Designing a nanobody against phytanoyl-CoA dioxygenase

Target, phytanoyl-CoA dioxygenase: MEFPIFQVSLQHYSIRNWEEKKKPLLDKIPTGDYTDFMAYQRDLAVPPYLDELSDCVEEEIAHFQQSYPCPVVITNAWTETARQYDYHPVHQHGATGFSAILYLKFSPQCHEATKFYSPFNDPATGDLLEYQPFVKEGDLVIFPSYLLHEGPMNKSKEERTIVSFNIMGEDSFNAYNAGAQR

Starting nanobody, numbered sequentially along the chain: EVQLVESGGGLVQPGGSLRLSCAASGVTGGPIVVGWFRQAPGKGREFVATHFSVLLSDRTNYADSVKGRFTISRDNAGNSVYLQMNSLRAEDTAVYYCLFASAGPSPSNFFYGYWGQGTQVTVSS

All structures and binding effects here were computed, not measured.

1. Consider p.Phe52Ala+p.Leu55Val in CDR2, where Phe52 lay against target Val73, Glu170 and Phe173, and Leu55 against target Ser54 and Ile74. Predicted binding worsened sharply. No reliable complex emerged, perhaps because both smaller side chains gave up hydrophobic contact. The starting design remained the incumbent.

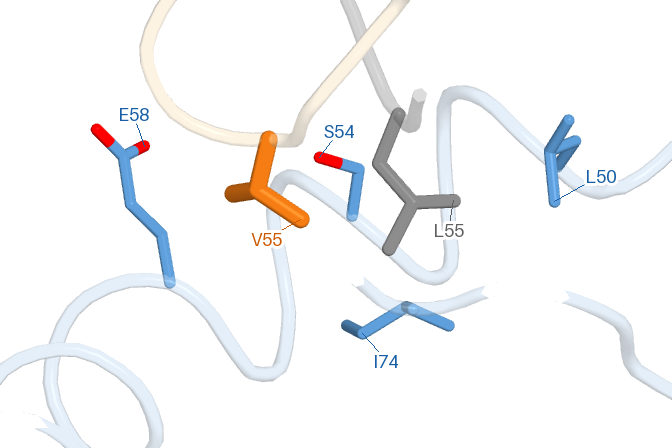
p.Leu55Val laid onto the earlier pose near target Ser54 and Ile74, with the old side chain gray, the new one orange and target residues blue. These views use one predicted model apiece and draw its polar contacts as dashes; the discussion ignores those that don't recur across predictions.

2. The pair p.Phe52Leu+p.Gly104Asn changed the same aromatic residue and a CDR3 glycine that grazed target Thr75 and Asn76. It left the nanobody a far weaker predicted binder, with no dependable pose. Leucine may be a poor stand-in for the flat ring, though Asn104 could share the blame.

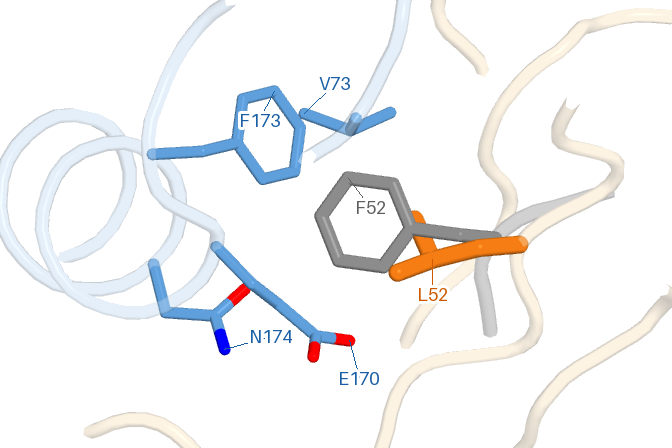
p.Phe52Leu beside target Val73, Glu170, Phe173 and Asn174.

3. The substitution p.Val54Ile enlarged a CDR2 residue resting on target Val73 and Ile74. Predicted binding resembled the incumbent's. Isoleucine only brushed those residues, so its extra carbon apparently added nothing useful, and valine stayed.

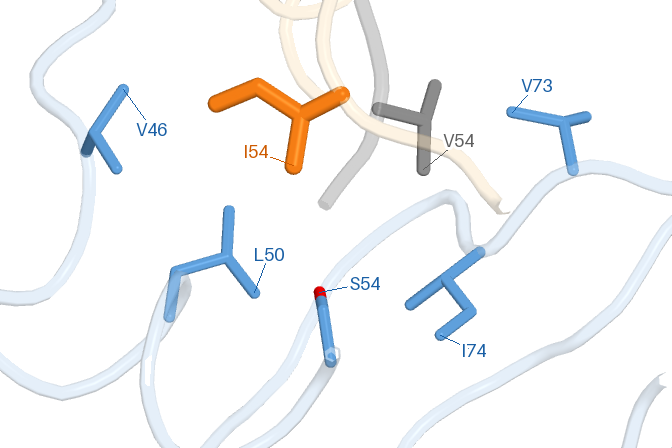
p.Val54Ile near target Leu50, Val73 and Ile74.

4. In p.Val33Ala+p.Gly104Ser+p.Pro105Ala, CDR1's Val33 had touched target Phe173, Gly104 had skimmed target Thr75 and Asn76, and Pro105 had leaned on target Phe37 and Gln41. The set was a predicted gain for binding and became the incumbent. Ala33 still reached target Phe173, Ser104 made only light contact, and Ala105's backbone hydrogen-bonded to target Gln41. Removing proline frees a backbone NH and loosens a loop, which may have helped, but no substitution was isolated.

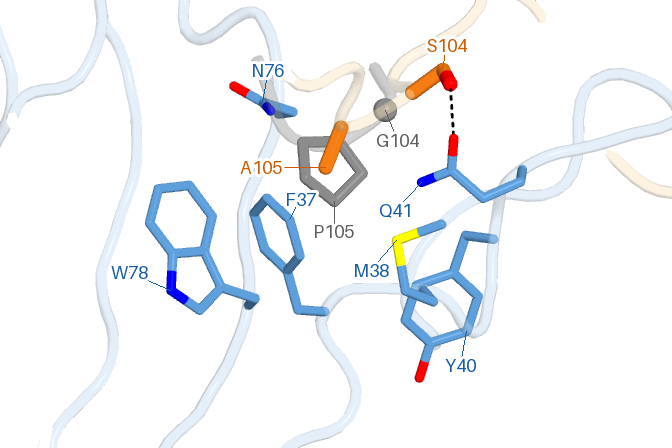
p.Pro105Ala and p.Gly104Ser near target Phe37, Tyr40, Gln41 and Asn76.

5. Next came p.Phe52Leu+p.Ser104Asp+p.Phe110Val. Phe52 covered target Val73 and Phe173, Ser104 sat lightly by target Gln41 and Asn76, and CDR3's Phe110 nestled among target residues including Thr75, Asn166 and Met168. According to the prediction, this variant bound far worse than the incumbent. No convincing pose remained, plausibly because two well-packed rings were lost, although the new charge might also have mattered.

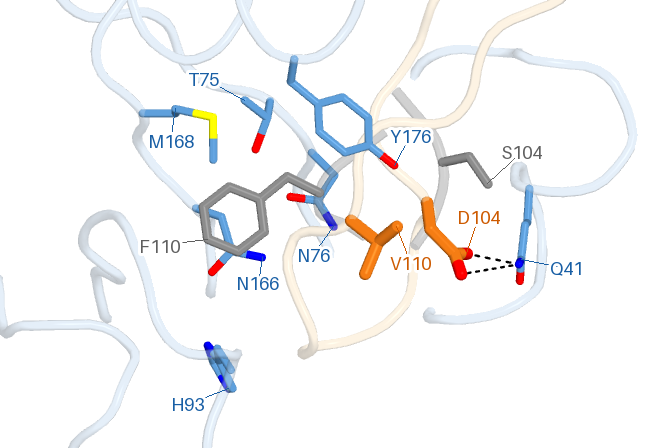
p.Phe110Val and p.Ser104Asp near target Gln41, Thr75, Asn166 and Met168.

6. Consider p.Ser102Leu+p.Tyr112Trp in CDR3, where Ser102 touched target Leu44 and Tyr112 had no consistent partner. Predicted binding improved, and both were kept. Leu102 met target Val46, while Trp112 lay against target Leu44 and hydrogen-bonded to its backbone. Binder Ser104 gained backbone bonds with target Thr75 and Ala77, and CDR1 traded its contacts at target Asp43 and Leu44 for one at Val73. The larger nonpolar side chains probably suited this greasy target loop and helped reseat CDR3.

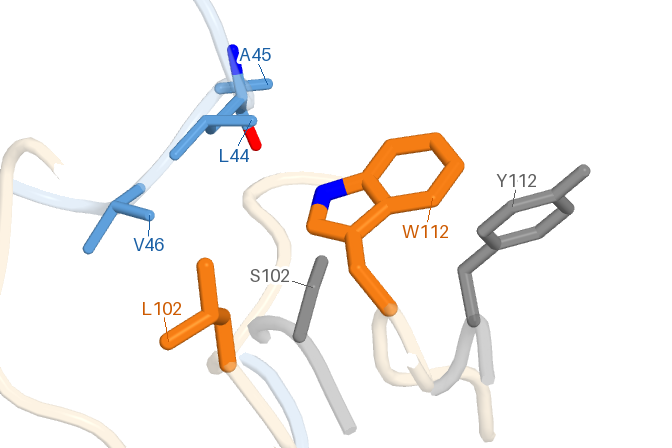
p.Ser102Leu and p.Tyr112Trp beside target Leu44, Ala45 and Val46.

7. With p.Ile32Val+p.Ala103Lys, the residues replaced were CDR1's Ile32, against target Val73, and CDR3's Ala103, against target Leu50. The variant left the nanobody a much weaker predicted binder. Val32 hardly reached the target, Lys103 lay on target Val46, and binder Val54 and Leu55 lost packing. A long, charged side chain may have crowded this nonpolar area, or the shorter valine may have loosened it.

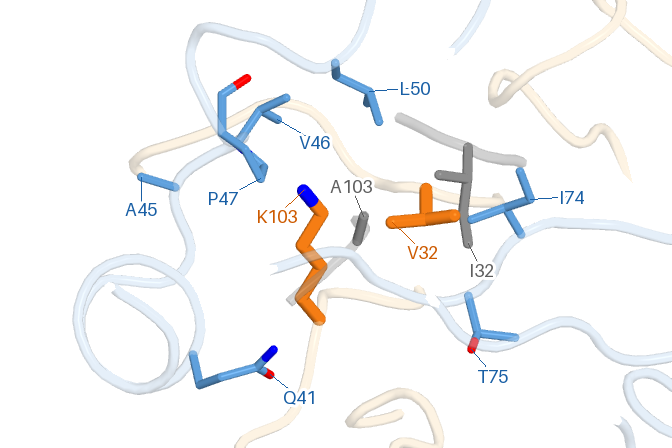
p.Ala103Lys and p.Ile32Val near target Val46, Leu50, Ile74 and Thr75.

8. Before p.Ile32Glu+p.Val54Ile+p.Tyr114Gln, Ile32 touched target Val73, Val54 touched target Leu50 and Ile74, and CDR3's Tyr114 brushed target Leu44. Predicted binding trailed the incumbent's by far, and the pose was unresolved. Since Ile54 had been tolerated in the starting design, a carboxylate facing nonpolar target Val73 seemed the likelier culprit.

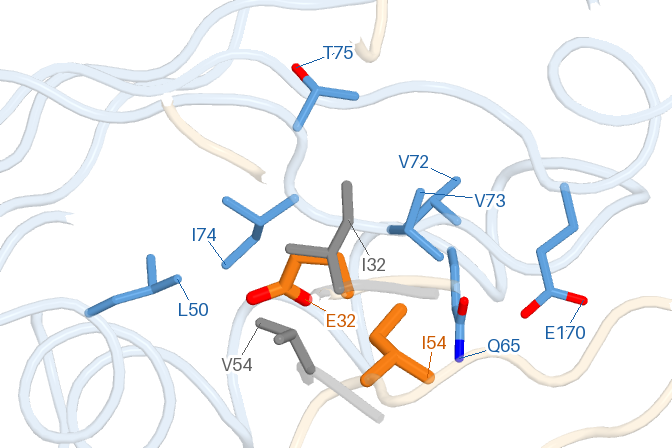
p.Val54Ile and p.Ile32Glu near target Leu50, Val73, Ile74 and Glu170.

9. The pair p.Leu55Phe+p.Ala105Tyr put rings in place of Leu55, seated among target Ile61, Val72, Val73 and Ile74, and Ala105, backbone-bonded to target Ala45. It was a large predicted loss for binding. Phe55 reached additional residues, but Tyr105 lay on target Gln41 without the Ala45 bond, and binder Leu102 and Ser104 lost contacts. The added bulk may have displaced CDR3.

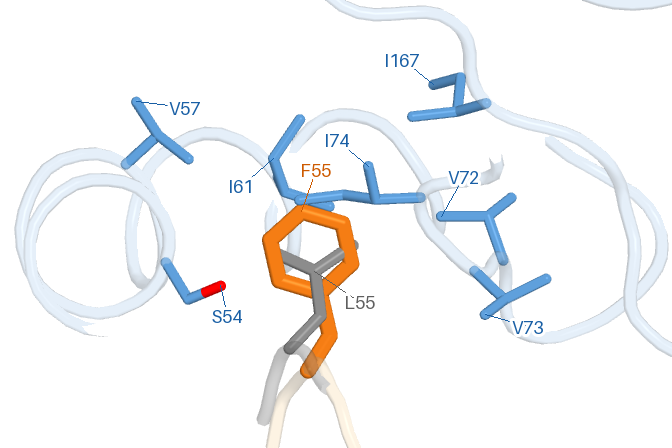
p.Leu55Phe among target Val57, Ile61, Val72, Ile74 and Ile167.

10. In p.Gly26Met+p.Pro107Thr, CDR1's Gly26 had no lasting contact, while CDR3's Pro107 rested on target Phe37 and Trp78 and bonded through its backbone to target His93 and Asn166. According to the prediction, the variant bound worse than the incumbent. Met26 found no partner, and Thr107 kept the aromatic contacts but not the bonds, suggesting that proline's rigidity helped shape the loop.

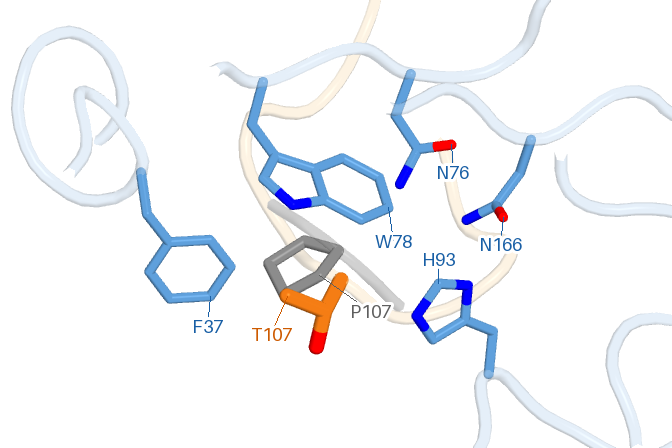
p.Pro107Thr near target Phe37, Trp78, His93 and Asn166.

11. Consider p.Thr28Val+p.Arg59Tyr. CDR1's Thr28 had no steady partner by then, whereas CDR2's Arg59 touched target Pro71 and formed a salt bridge with target Glu170. Predicted binding fell steeply. Val28 merely grazed target Val46. Tyr59 touched both of arginine's partners but could not supply its positive charge, the likely cause, and binder Asn61 also lost its hydrogen bond to target Asn174.

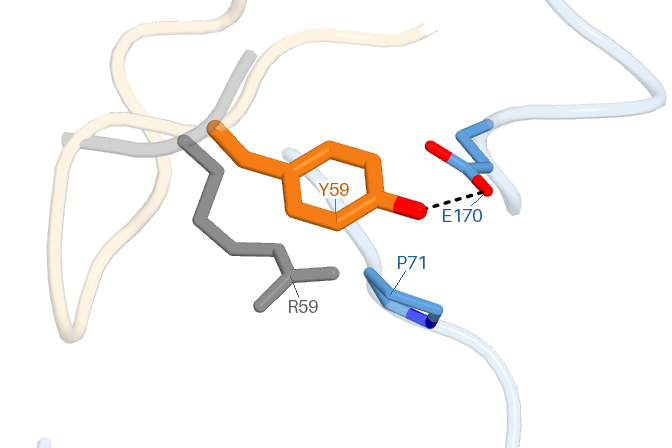
p.Arg59Tyr beside target Pro71 and Glu170.

12. The pair p.Leu55Gln+p.Pro107Arg replaced Leu55, in its hydrophobic seat by target Ile61 and Ile74, and Pro107, on target Phe37 and Trp78. It left the nanobody a far weaker predicted binder. Arg107 gained a salt bridge to target Glu80 and a hydrogen bond to target His88, but lost proline's backbone bonds. Polar Gln55 drifted out of the seat. The new polar contacts apparently could not repay those losses.

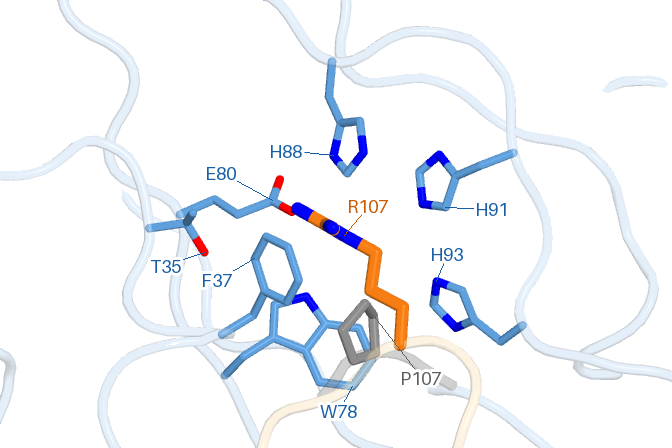
p.Pro107Arg near target Phe37, Trp78, Glu80 and His88.

13. Ahead of p.Ala105Pro+p.Tyr114Gly, Ala105 shared a backbone bond with target Ala45, and Tyr114 lightly touched target Leu44. Predicted binding trailed far behind the incumbent's. Pro105 moved to target Gln41, the Ala45 bond vanished, and binder Ser104 lost its bond to target Ala77. Proline's missing NH could explain this, though the flexible Gly114 may also have unsettled CDR3.

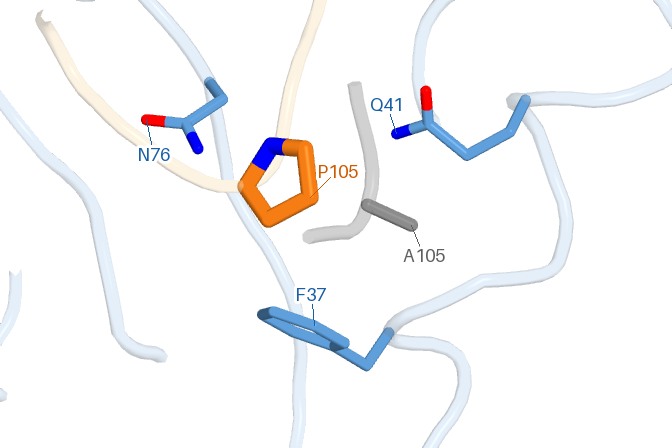
p.Ala105Pro near target Phe37, Gln41 and Asn76, with the old binder laid onto the new pose.

14. The pair p.Leu99Ser+p.Asn109Thr altered CDR3 at Leu99, against target Phe173 and Asn177, and Asn109, hydrogen-bonded to target Thr96 and Asn166. It was a heavy predicted loss for binding, with no trustworthy pose. A small polar serine probably left the target's Phe173 ring poorly covered, though threonine's share was unknown.

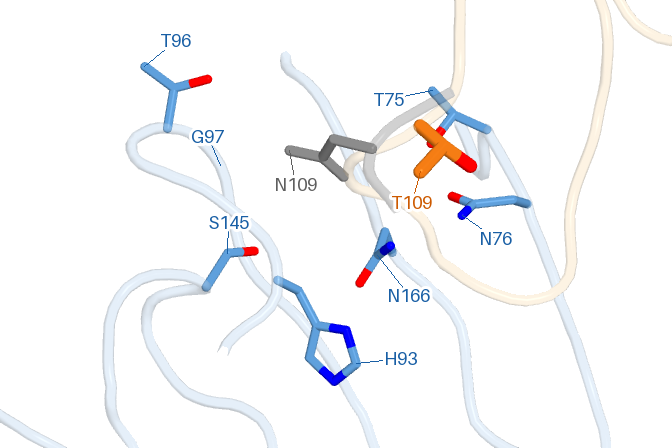
p.Asn109Thr laid onto the earlier pose near target Thr96 and Asn166.

15. In p.Ser104Pro+p.Ser108Tyr+p.Asn109Arg, all the old CDR3 residues made hydrogen bonds with the target: Ser104 to Thr75 and Ala77, Ser108 to Asn76 and Asn166, and Asn109 to Thr96 and Asn166. According to the prediction, the variant bound about as well as the incumbent, which stayed. Pro104 kept the bond to target Ala77, Tyr108 met target Phe37, Arg109's backbone bonded to target Asn76, and binder Phe111 paired with target Thr75's backbone. New contacts seemingly offset the old, and Asn109 was not indispensable.

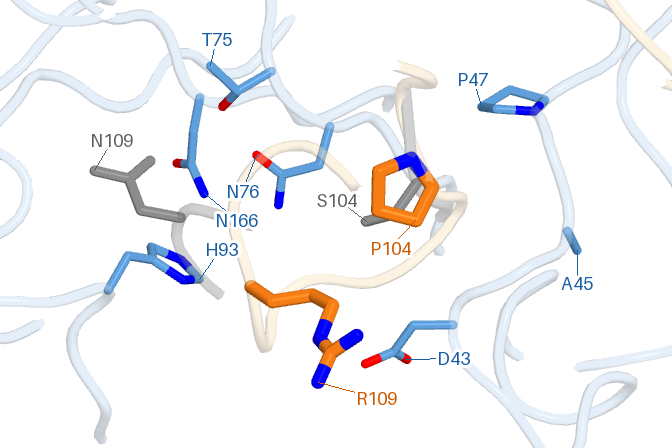
p.Ser104Pro and p.Asn109Arg near target Thr75, Asn76, His93 and Asn166.

16. Consider p.Leu56Gly, which removed a CDR2 side chain lying against target Glu58 and Ala62. Predicted binding improved, and the variant became the incumbent. Gly56's backbone hydrogen-bonded to target Glu58, while binder Val54, Arg59 and Ala105 gained packing on target Val73, Glu170 and Val46, respectively. Shedding a greasy side chain beside an acidic residue probably let the loop settle closer.

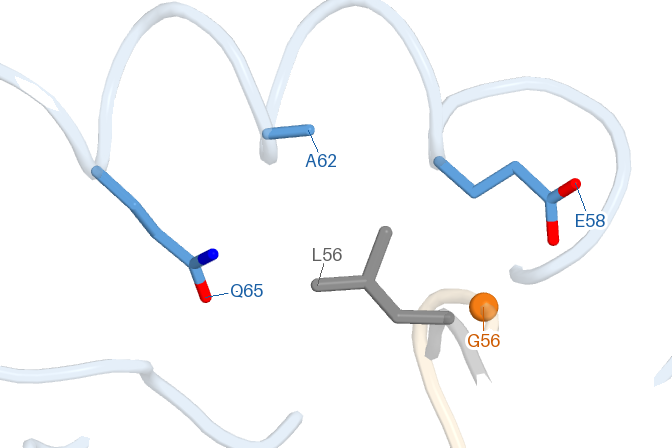
p.Leu56Gly beside target Glu58, Ala62 and Gln65.

The best design carried p.Val33Ala+p.Leu56Gly+p.Ser102Leu+p.Gly104Ser+p.Pro105Ala+p.Tyr112Trp. It was predicted to bind far better than the starting nanobody, with a confidently modelled interface.

Its sequence: EVQLVESGGGLVQPGGSLRLSCAASGVTGGPIAVGWFRQAPGKGREFVATHFSVLGSDRTNYADSVKGRFTISRDNAGNSVYLQMNSLRAEDTAVYYCLFALASASPSNFFWGYWGQGTQVTVSS

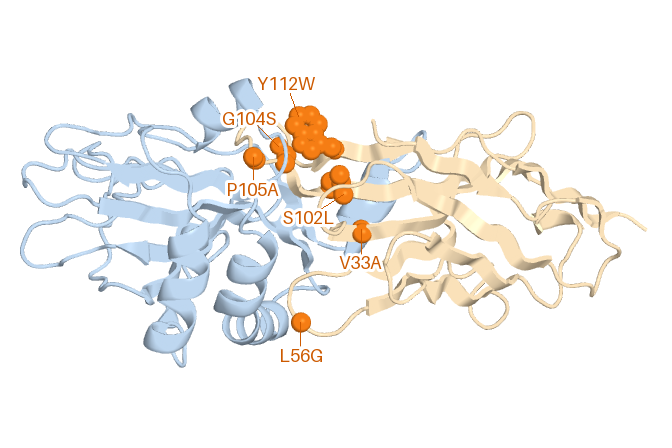
The final complex, with the target pale blue, the binder pale orange and side chains that differ from the start as orange spheres.

The predictions favored nonpolar cover for target Val73, Ile74 and Phe173: an aromatic ring at binder position 52 and aliphatic side chains at 32, 54, 55 and 99. Binder Phe110 and Phe111 extended that cover to target Met168 and Tyr176. Alongside it, the models favored positively charged Arg59 facing target Glu170, with binder Thr50 and Asn61 hydrogen-bonded to target Asn174.

At the target loop from Leu44 to Pro47, they favored the larger Leu102 and Trp112 together with small residues at binder positions 103 and 105. Backbone hydrogen bonds tied CDR3 to target Ala45, Asn76 and Ala77, while binder Pro107 rested on target Trp78. The only gain traced to a single substitution came from glycine at binder position 56, beside target Glu58.

The predictions argued against shrinking the binder's Phe52, putting polar or charged groups at 32, 55, 99 or 103, placing proline or a large ring at 105, and replacing Arg59 or Pro107. Those warnings all came from combined substitutions, so each remains an inference about the individual position.